The binder covered a mostly β-stranded surface of the large ribosomal subunit protein bL21 from Gammaproteobacteria, where a patch of aliphatic side chains lay among asparagines, lysines and short stretches of loop. The binder was a nanobody of 117 residues, numbered here sequentially along the chain rather than by an antibody scheme. All structures and all shifts in binding were computed, not measured.

Target sequence: MQAIISSGGKQFKVGKGSKINVEKLNLNVGDKIIFDKVLAIIAENSNVIGKPHIEGASVDGKIIEQYRGEKVTIIKFKRRKHYKKKQGHRQNYTRVEILKIKDK

Starting nanobody: EVQLVESGGGLVQTGGSLRLSCTASGSDIILDIMGWYRQVPGTQYELVAGISLGGSTNYEDSVKGRFTISRDNAKNTLYLQMNSLKPEDTGMYYCAGVSLLELTVSWGQGTQVTVSS

This is the structural model for those sequences.
Amino acid sequence: MQAIISSGGKQFKVGKGSKINVEKLNLNVGDKIIFDKVLAIIAENSNVIGKPHIEGASVDGKIIEQYRGEKVTIIKFKRRKHYKKKQGHRQNYTRVEILKIKDK
Amino acid sequence: EVQLVESGGGLVQTGGSLRLSCTASGSDIILDIMGWYRQVPGTQYELVAGISLGGSTNYEDSVKGRFTISRDNAKNTLYLQMNSLKPEDTGMYYCAGVSLLELTVSWGQGTQVTVSS
Repeated sequence: MQAIISSGGKQFKVGKGSKINVEKLNLNVGDKIIFDKVLAIIAENSNVIGKPHIEGASVDGKIIEQYRGEKVTIIKFKRRKHYKKKQGHRQNYTRVEILKIKDK
Repeated sequence: EVQLVESGGGLVQTGGSLRLSCTASGSDIILDIMGWYRQVPGTQYELVAGISLGGSTNYEDSVKGRFTISRDNAKNTLYLQMNSLKPEDTGMYYCAGVSLLELTVSWGQGTQVTVSS
């Protein structure tokens, strides 16, 4: 059984034991999480498609890692002023292991 | 973005037949899983029939033997042949699909099927 879930504006195809990197969650390693934005459930002989989410469905996960991502440099130019600007961004994310897909 | 447009609904007598069509447009995205759903207003959506890209099909028990789902990938079109229609088949019929490439779900706006006694 697999599910398509939405978290942080991104979609993930998951099954039991999948490990995904979602946008940072304010939780500790070992904490449980429930993903309630389930777009689809994919099973061998039965598929359920949400509009946009499947009512009553959820996906259980466990936080396995919290980390601060590598800094990304973005360079901007203003043509008229011959201007160069560097901007640094950090991408923080939470690694989650999928424990169970609940179709209701 | 994939857009699904249903057609072929209408009013039909008990025992009659209708053929629903659903055309996917807006990109060349393959919808790996497609299906027909129906709803009477104020109720939950009910799966009627589903089909995978490889041609595997599944049907709700109440429509087995009467309804046939099929797809024409060259035309980006999903079909539902509905035979031996009953008043309990009345409802709004929706086409829905899943892209495993984009991890997206698409729904059409529906076509009304009304089966008179």

In the starting model, target I49 was surrounded by binder A96, V98 and V105 from CDR3 and by Y37 and W107 from the framework. Binder Y37 hydrogen-bonded to the target backbone at N47 and I49, W107 did so at G50, and Y45 bonded to target K51. Binder L103 lay against target I4, Q11, F12 and K13. Each mutant was built on the current lead, initially this design, and compared with it.

The first mutant changed I to V at position 33 in CDR1, where the isoleucine touched target I42 and N47. Per the model, binding moved downward. The valine kept N47 but lost I42, and although binder L100 now met I42, this apparently did not compensate.

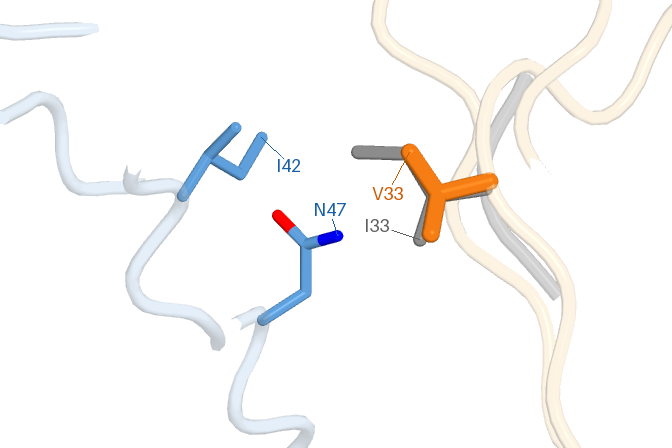
I to V at position 33 beside target I42 and N47, with the old side chain gray, the new one orange and target residues blue. Dashes in these pictures mark polar contacts in a single prediction; the text goes by what most predictions agree on, which may be fewer bonds.

Two CDR3 changes came together: A to Y at position 96, which rested on target I49, and E to K at position 102, which had no stable contact. Against the current lead, the pair likely lost on binding. Y96 still met I49 and K102 found no partner, so the contacts did not explain the loss.

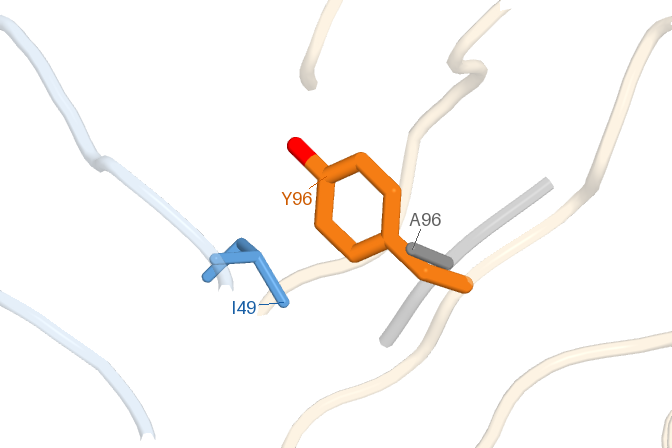
A to Y at position 96, with target I49.

The change of V to F at position 98 enlarged another neighbor of target I49. Recognition of the target was predicted to deteriorate. The ring additionally reached target I4, L39 and A40, and binder I33 and N58 gained contacts, but binder L103 lost target F12 and K13, and V105 lost L39. The ring may have made room for itself at its neighbors' expense.

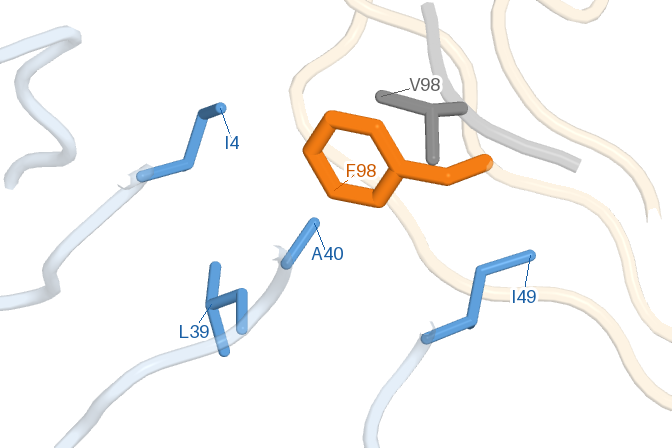
V to F at position 98, with target I4, L39, A40 and I49.

The next mutant combined L to Q at position 100, which grazed target I4, K13 and I42, with E to Q at position 102, which lacked a steady partner. According to the structural model, binding was essentially unaffected, and neither change was kept. Q100 hydrogen-bonded to K13 and leaned on I42, a gain perhaps offset by the cost of desolvating an amide.

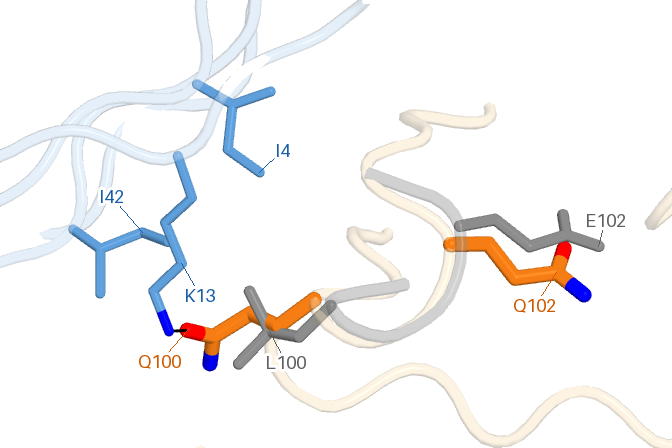
L to Q at position 100 and E to Q at position 102, with target I4, K13 and I42.

V to I at position 105 lengthened a side chain lying on target L39 and I49. Modelled binding moved neither up nor down to any clear degree, and valine stayed. The isoleucine also reached target G50 and P52, which suggested spare room but little reward for filling it.

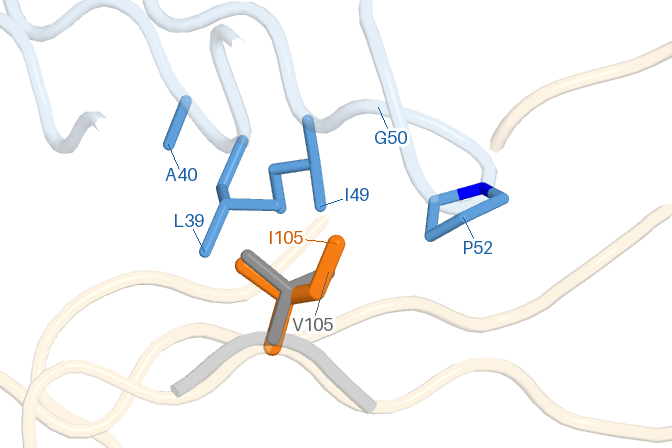
V to I at position 105, with target L39, A40, I49, G50 and P52.

I to L at position 33 shifted the branch point of the residue facing target I42 and N47. This mutant likely lost to the current lead on binding. Leucine retained both partners, leaving the cause unclear, though the valine and leucine results together suggested that isoleucine's length and branching both mattered.

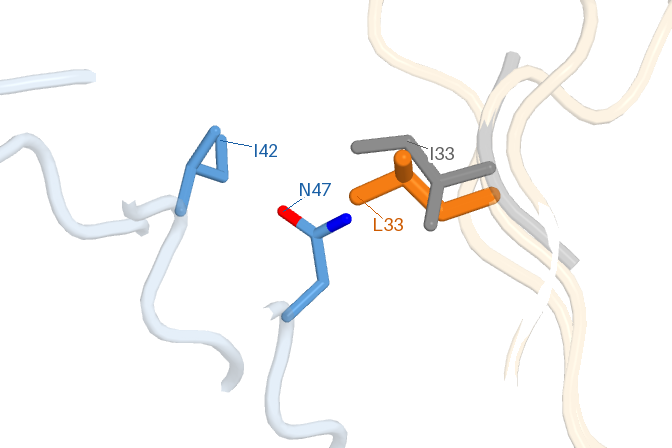
I to L at position 33, with target I42 and N47.

In CDR2, N to T at position 58 replaced a residue that only brushed target N45. Recognition was expected to improve, and the mutant became the current lead. Threonine settled against N45, possibly because its compact, β-branched side chain fitted this loop better than the more flexible asparagine.

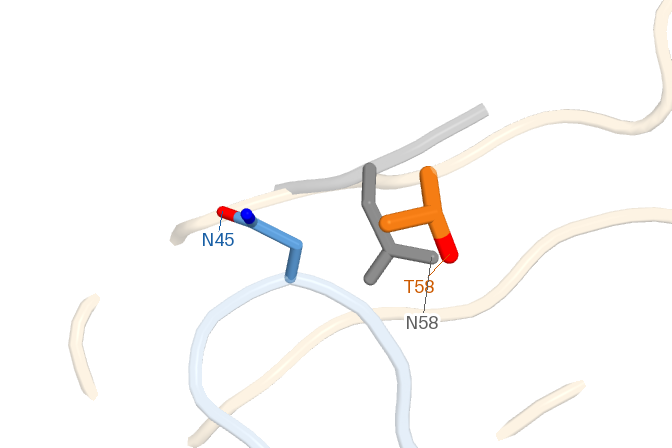
N to T at position 58, with target N45.

Also in CDR2, S to T at position 52 added a methyl group to a residue with no lasting target contact. In the model this increased binding, and it was carried forward alongside T58. The threonine only skimmed target N47, too little to explain the gain, although it may have steadied the local backbone.

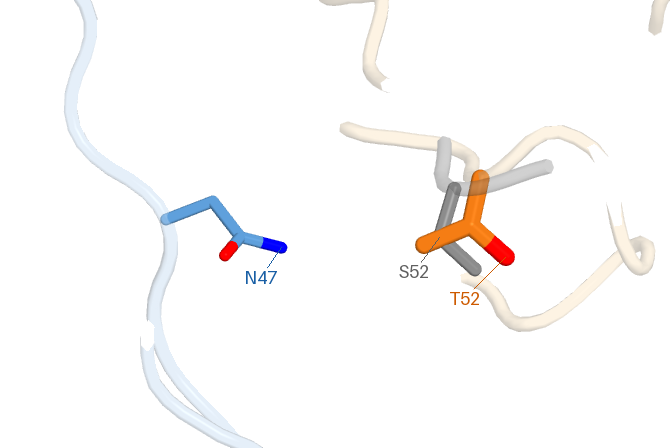
S to T at position 52, with target N47.

G to R at position 97 put a long, charged side chain at a CDR3 site in faint contact with target I49. Computed binding moved sharply downward. The arginine hardly engaged I49, while binder V98 gained target A40 and T58 regained a contact with N45 that had weakened in the current lead. These contacts did not account for the loss, which might reflect strain at the base of CDR3.

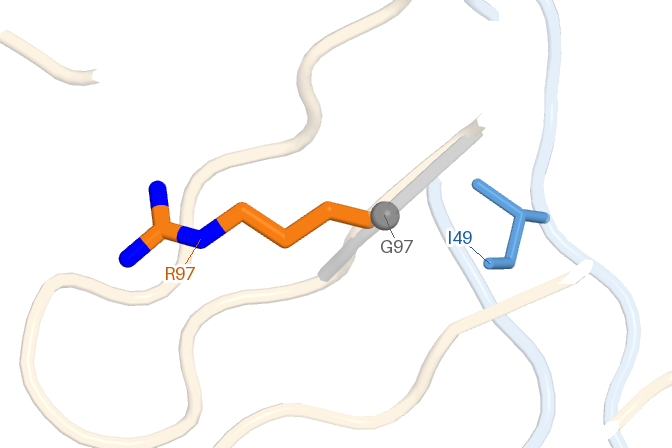
G to R at position 97, with target I49.

A to Y at position 96, against target I49, was then tried alone. It likely lost on binding by a wide margin. The tyrosine gained no partner beyond I49, and its bulk probably fitted poorly in a space suited to a methyl group.

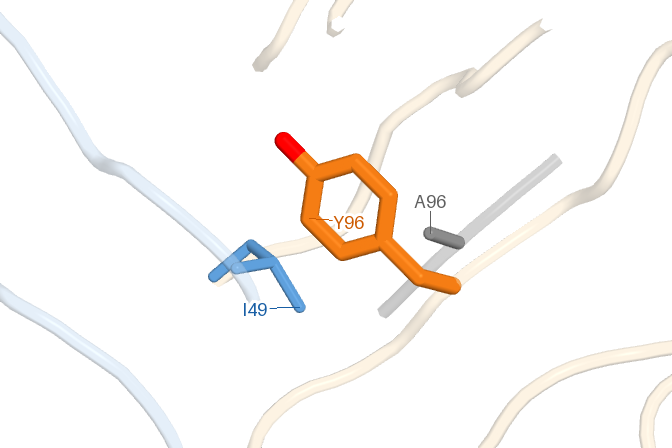
A to Y at position 96 as a single change, with target I49.

Another mutant paired V to P at position 98, which touched target I49, with L to I at position 100, which lay loosely by target I4, K13 and I42. Recognition was predicted to deteriorate severely. No reliable binding geometry emerged. Proline, which restricts the backbone and lacks an amide hydrogen, may have distorted CDR3, but the two changes were not separated.

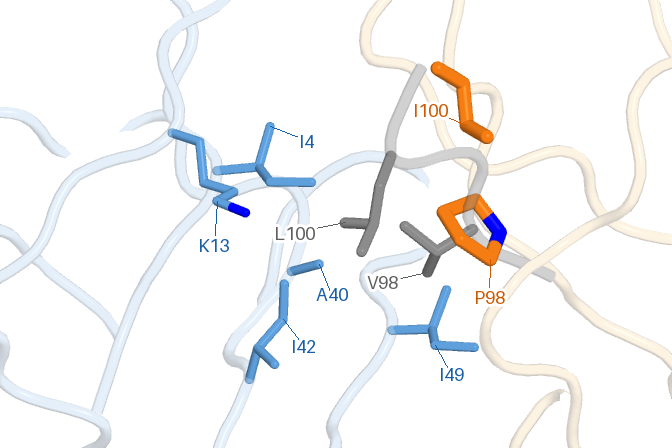
V to P at position 98 and L to I at position 100, superposed on the earlier design's pose, with target I4, K13, A40, I42 and I49.

L to I at position 103 altered the CDR3 residue seated among target I4, Q11, F12 and K13. According to the model, this decreased binding. Isoleucine kept the same partners, but binder V105 lost target I49, suggesting that branching nearer the backbone disturbed the adjacent packing.

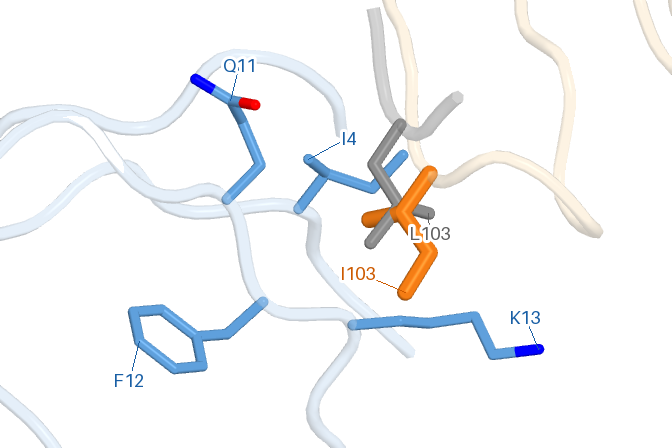
L to I at position 103, with target I4, Q11, F12 and K13.

L to M at position 103 offered the same target residues an unbranched side chain. Relative to the current lead, predicted binding fell steeply. The partners were unchanged and gave no explanation, though flexible methionine may have matched the site's shape less closely than leucine.

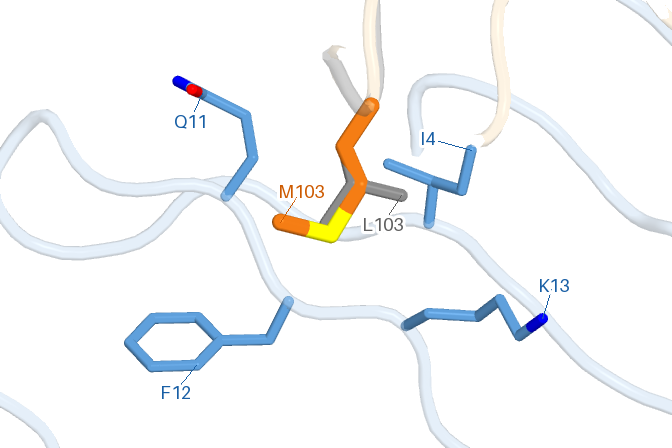
L to M at position 103, with target I4, Q11, F12 and K13.

L to F at position 103 presented an aromatic ring to that site. The mutant likely lost heavily on binding. The nanobody could not be placed with confidence, perhaps because the ring was too large for a site that fitted leucine.

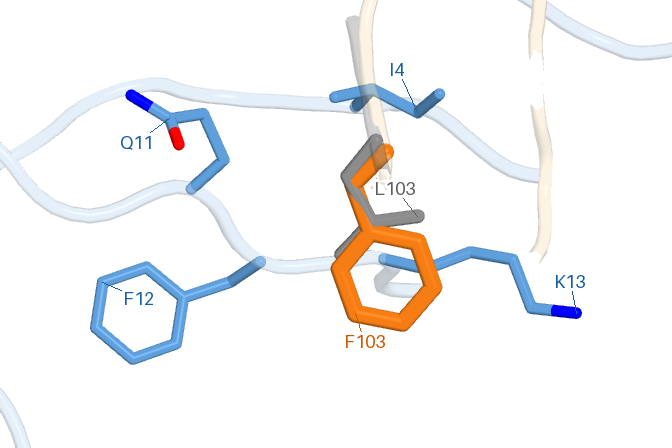
L to F at position 103, with target I4, Q11, F12 and K13.

A to F at position 96 again replaced the methyl group resting on target I49. Recognition was expected to deteriorate greatly. The model gave no dependable arrangement of the complex. Since phenylalanine lacks tyrosine's hydroxyl, ring bulk was the probable difficulty with both residues.

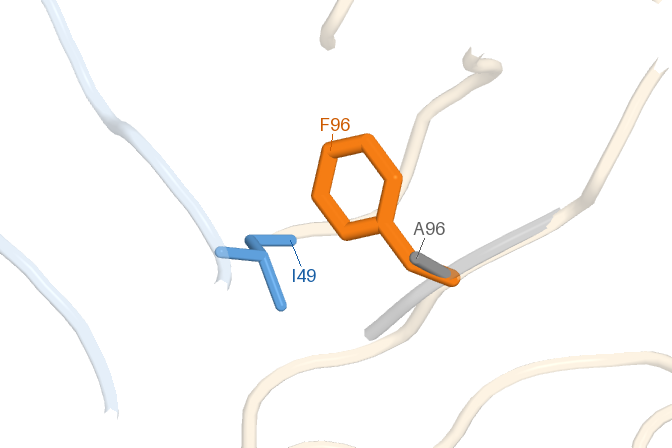
A to F at position 96, superposed on the earlier design's pose, with target I49.

G to R at position 54, a CDR2 site without stable target contact, was combined with V to L at position 98, on target I49. In the structural model the pair increased binding, and both changes entered the current lead. R54 found no steady partner, whereas L98 spanned target I4, A40, I42 and I49 without costing its neighbors contacts, as phenylalanine had. A better-filled hydrophobic patch was a plausible cause, but neither change was tested alone.

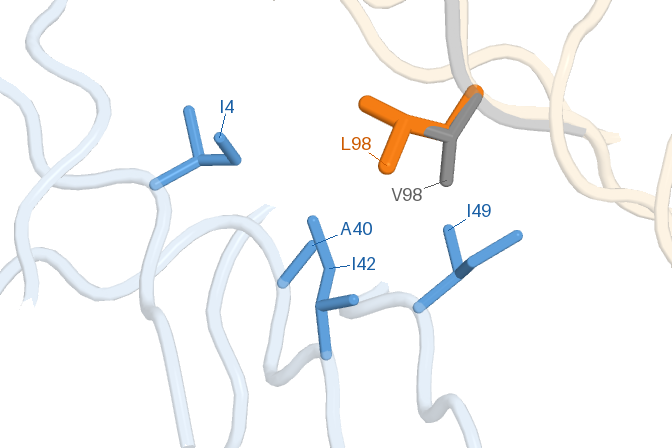
V to L at position 98, with target I4, A40, I42 and I49.

On this background, L to I at position 103 was repeated, the leucine still touching target I4, Q11, F12 and K13. Per the model, binding moved far downward. Isoleucine kept only I4 and Q11, and binder L98 lost target A40, suggesting that the two binder positions packed interdependently.

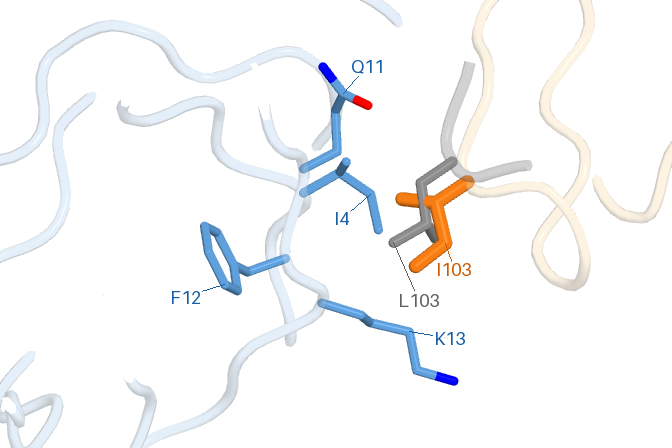
L to I at position 103 in the L98 background, with target I4, Q11, F12 and K13.

The best design overall carried S to T at position 52, G to R at position 54, N to T at position 58 and V to L at position 98. It was predicted to bind far better than the starting nanobody, with moderate confidence in the modelled interface.

Final nanobody: EVQLVESGGGLVQTGGSLRLSCTASGSDIILDIMGWYRQVPGTQYELVAGITLRGSTTYEDSVKGRFTISRDNAKNTLYLQMNSLKPEDTGMYYCAGLSLLELTVSWGQGTQVTVSS

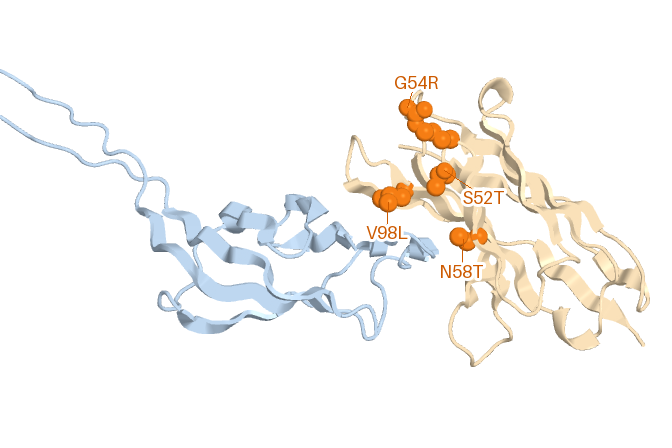
The whole final complex, with the target pale blue, the binder pale orange and side chains that differ from the start as orange spheres.

The predictions favored a binder that enclosed target I49 and covered the neighboring strands with closely fitted aliphatic side chains: isoleucine at binder position 33, alanine at 96, leucine at 103, and valine or isoleucine at 105. Leucine at 98 was favored in company with arginine at 54. Framework Y37, Y45 and W107 supplied hydrogen bonds to the target from I49 to K51, although they were never varied. At the margin, threonines at binder positions 52 and 58 helped despite making no firm contact in the final model.

The predictions disfavored aromatic rings at binder positions 96, 98 and 103, arginine in place of G97, and proline at 98 combined with isoleucine at 100. Even the conservative replacements of I33 and L103 were costly. Added contacts alone did not ensure better predicted binding, and this surface appeared to reward side chains that fitted without disturbing their neighbors.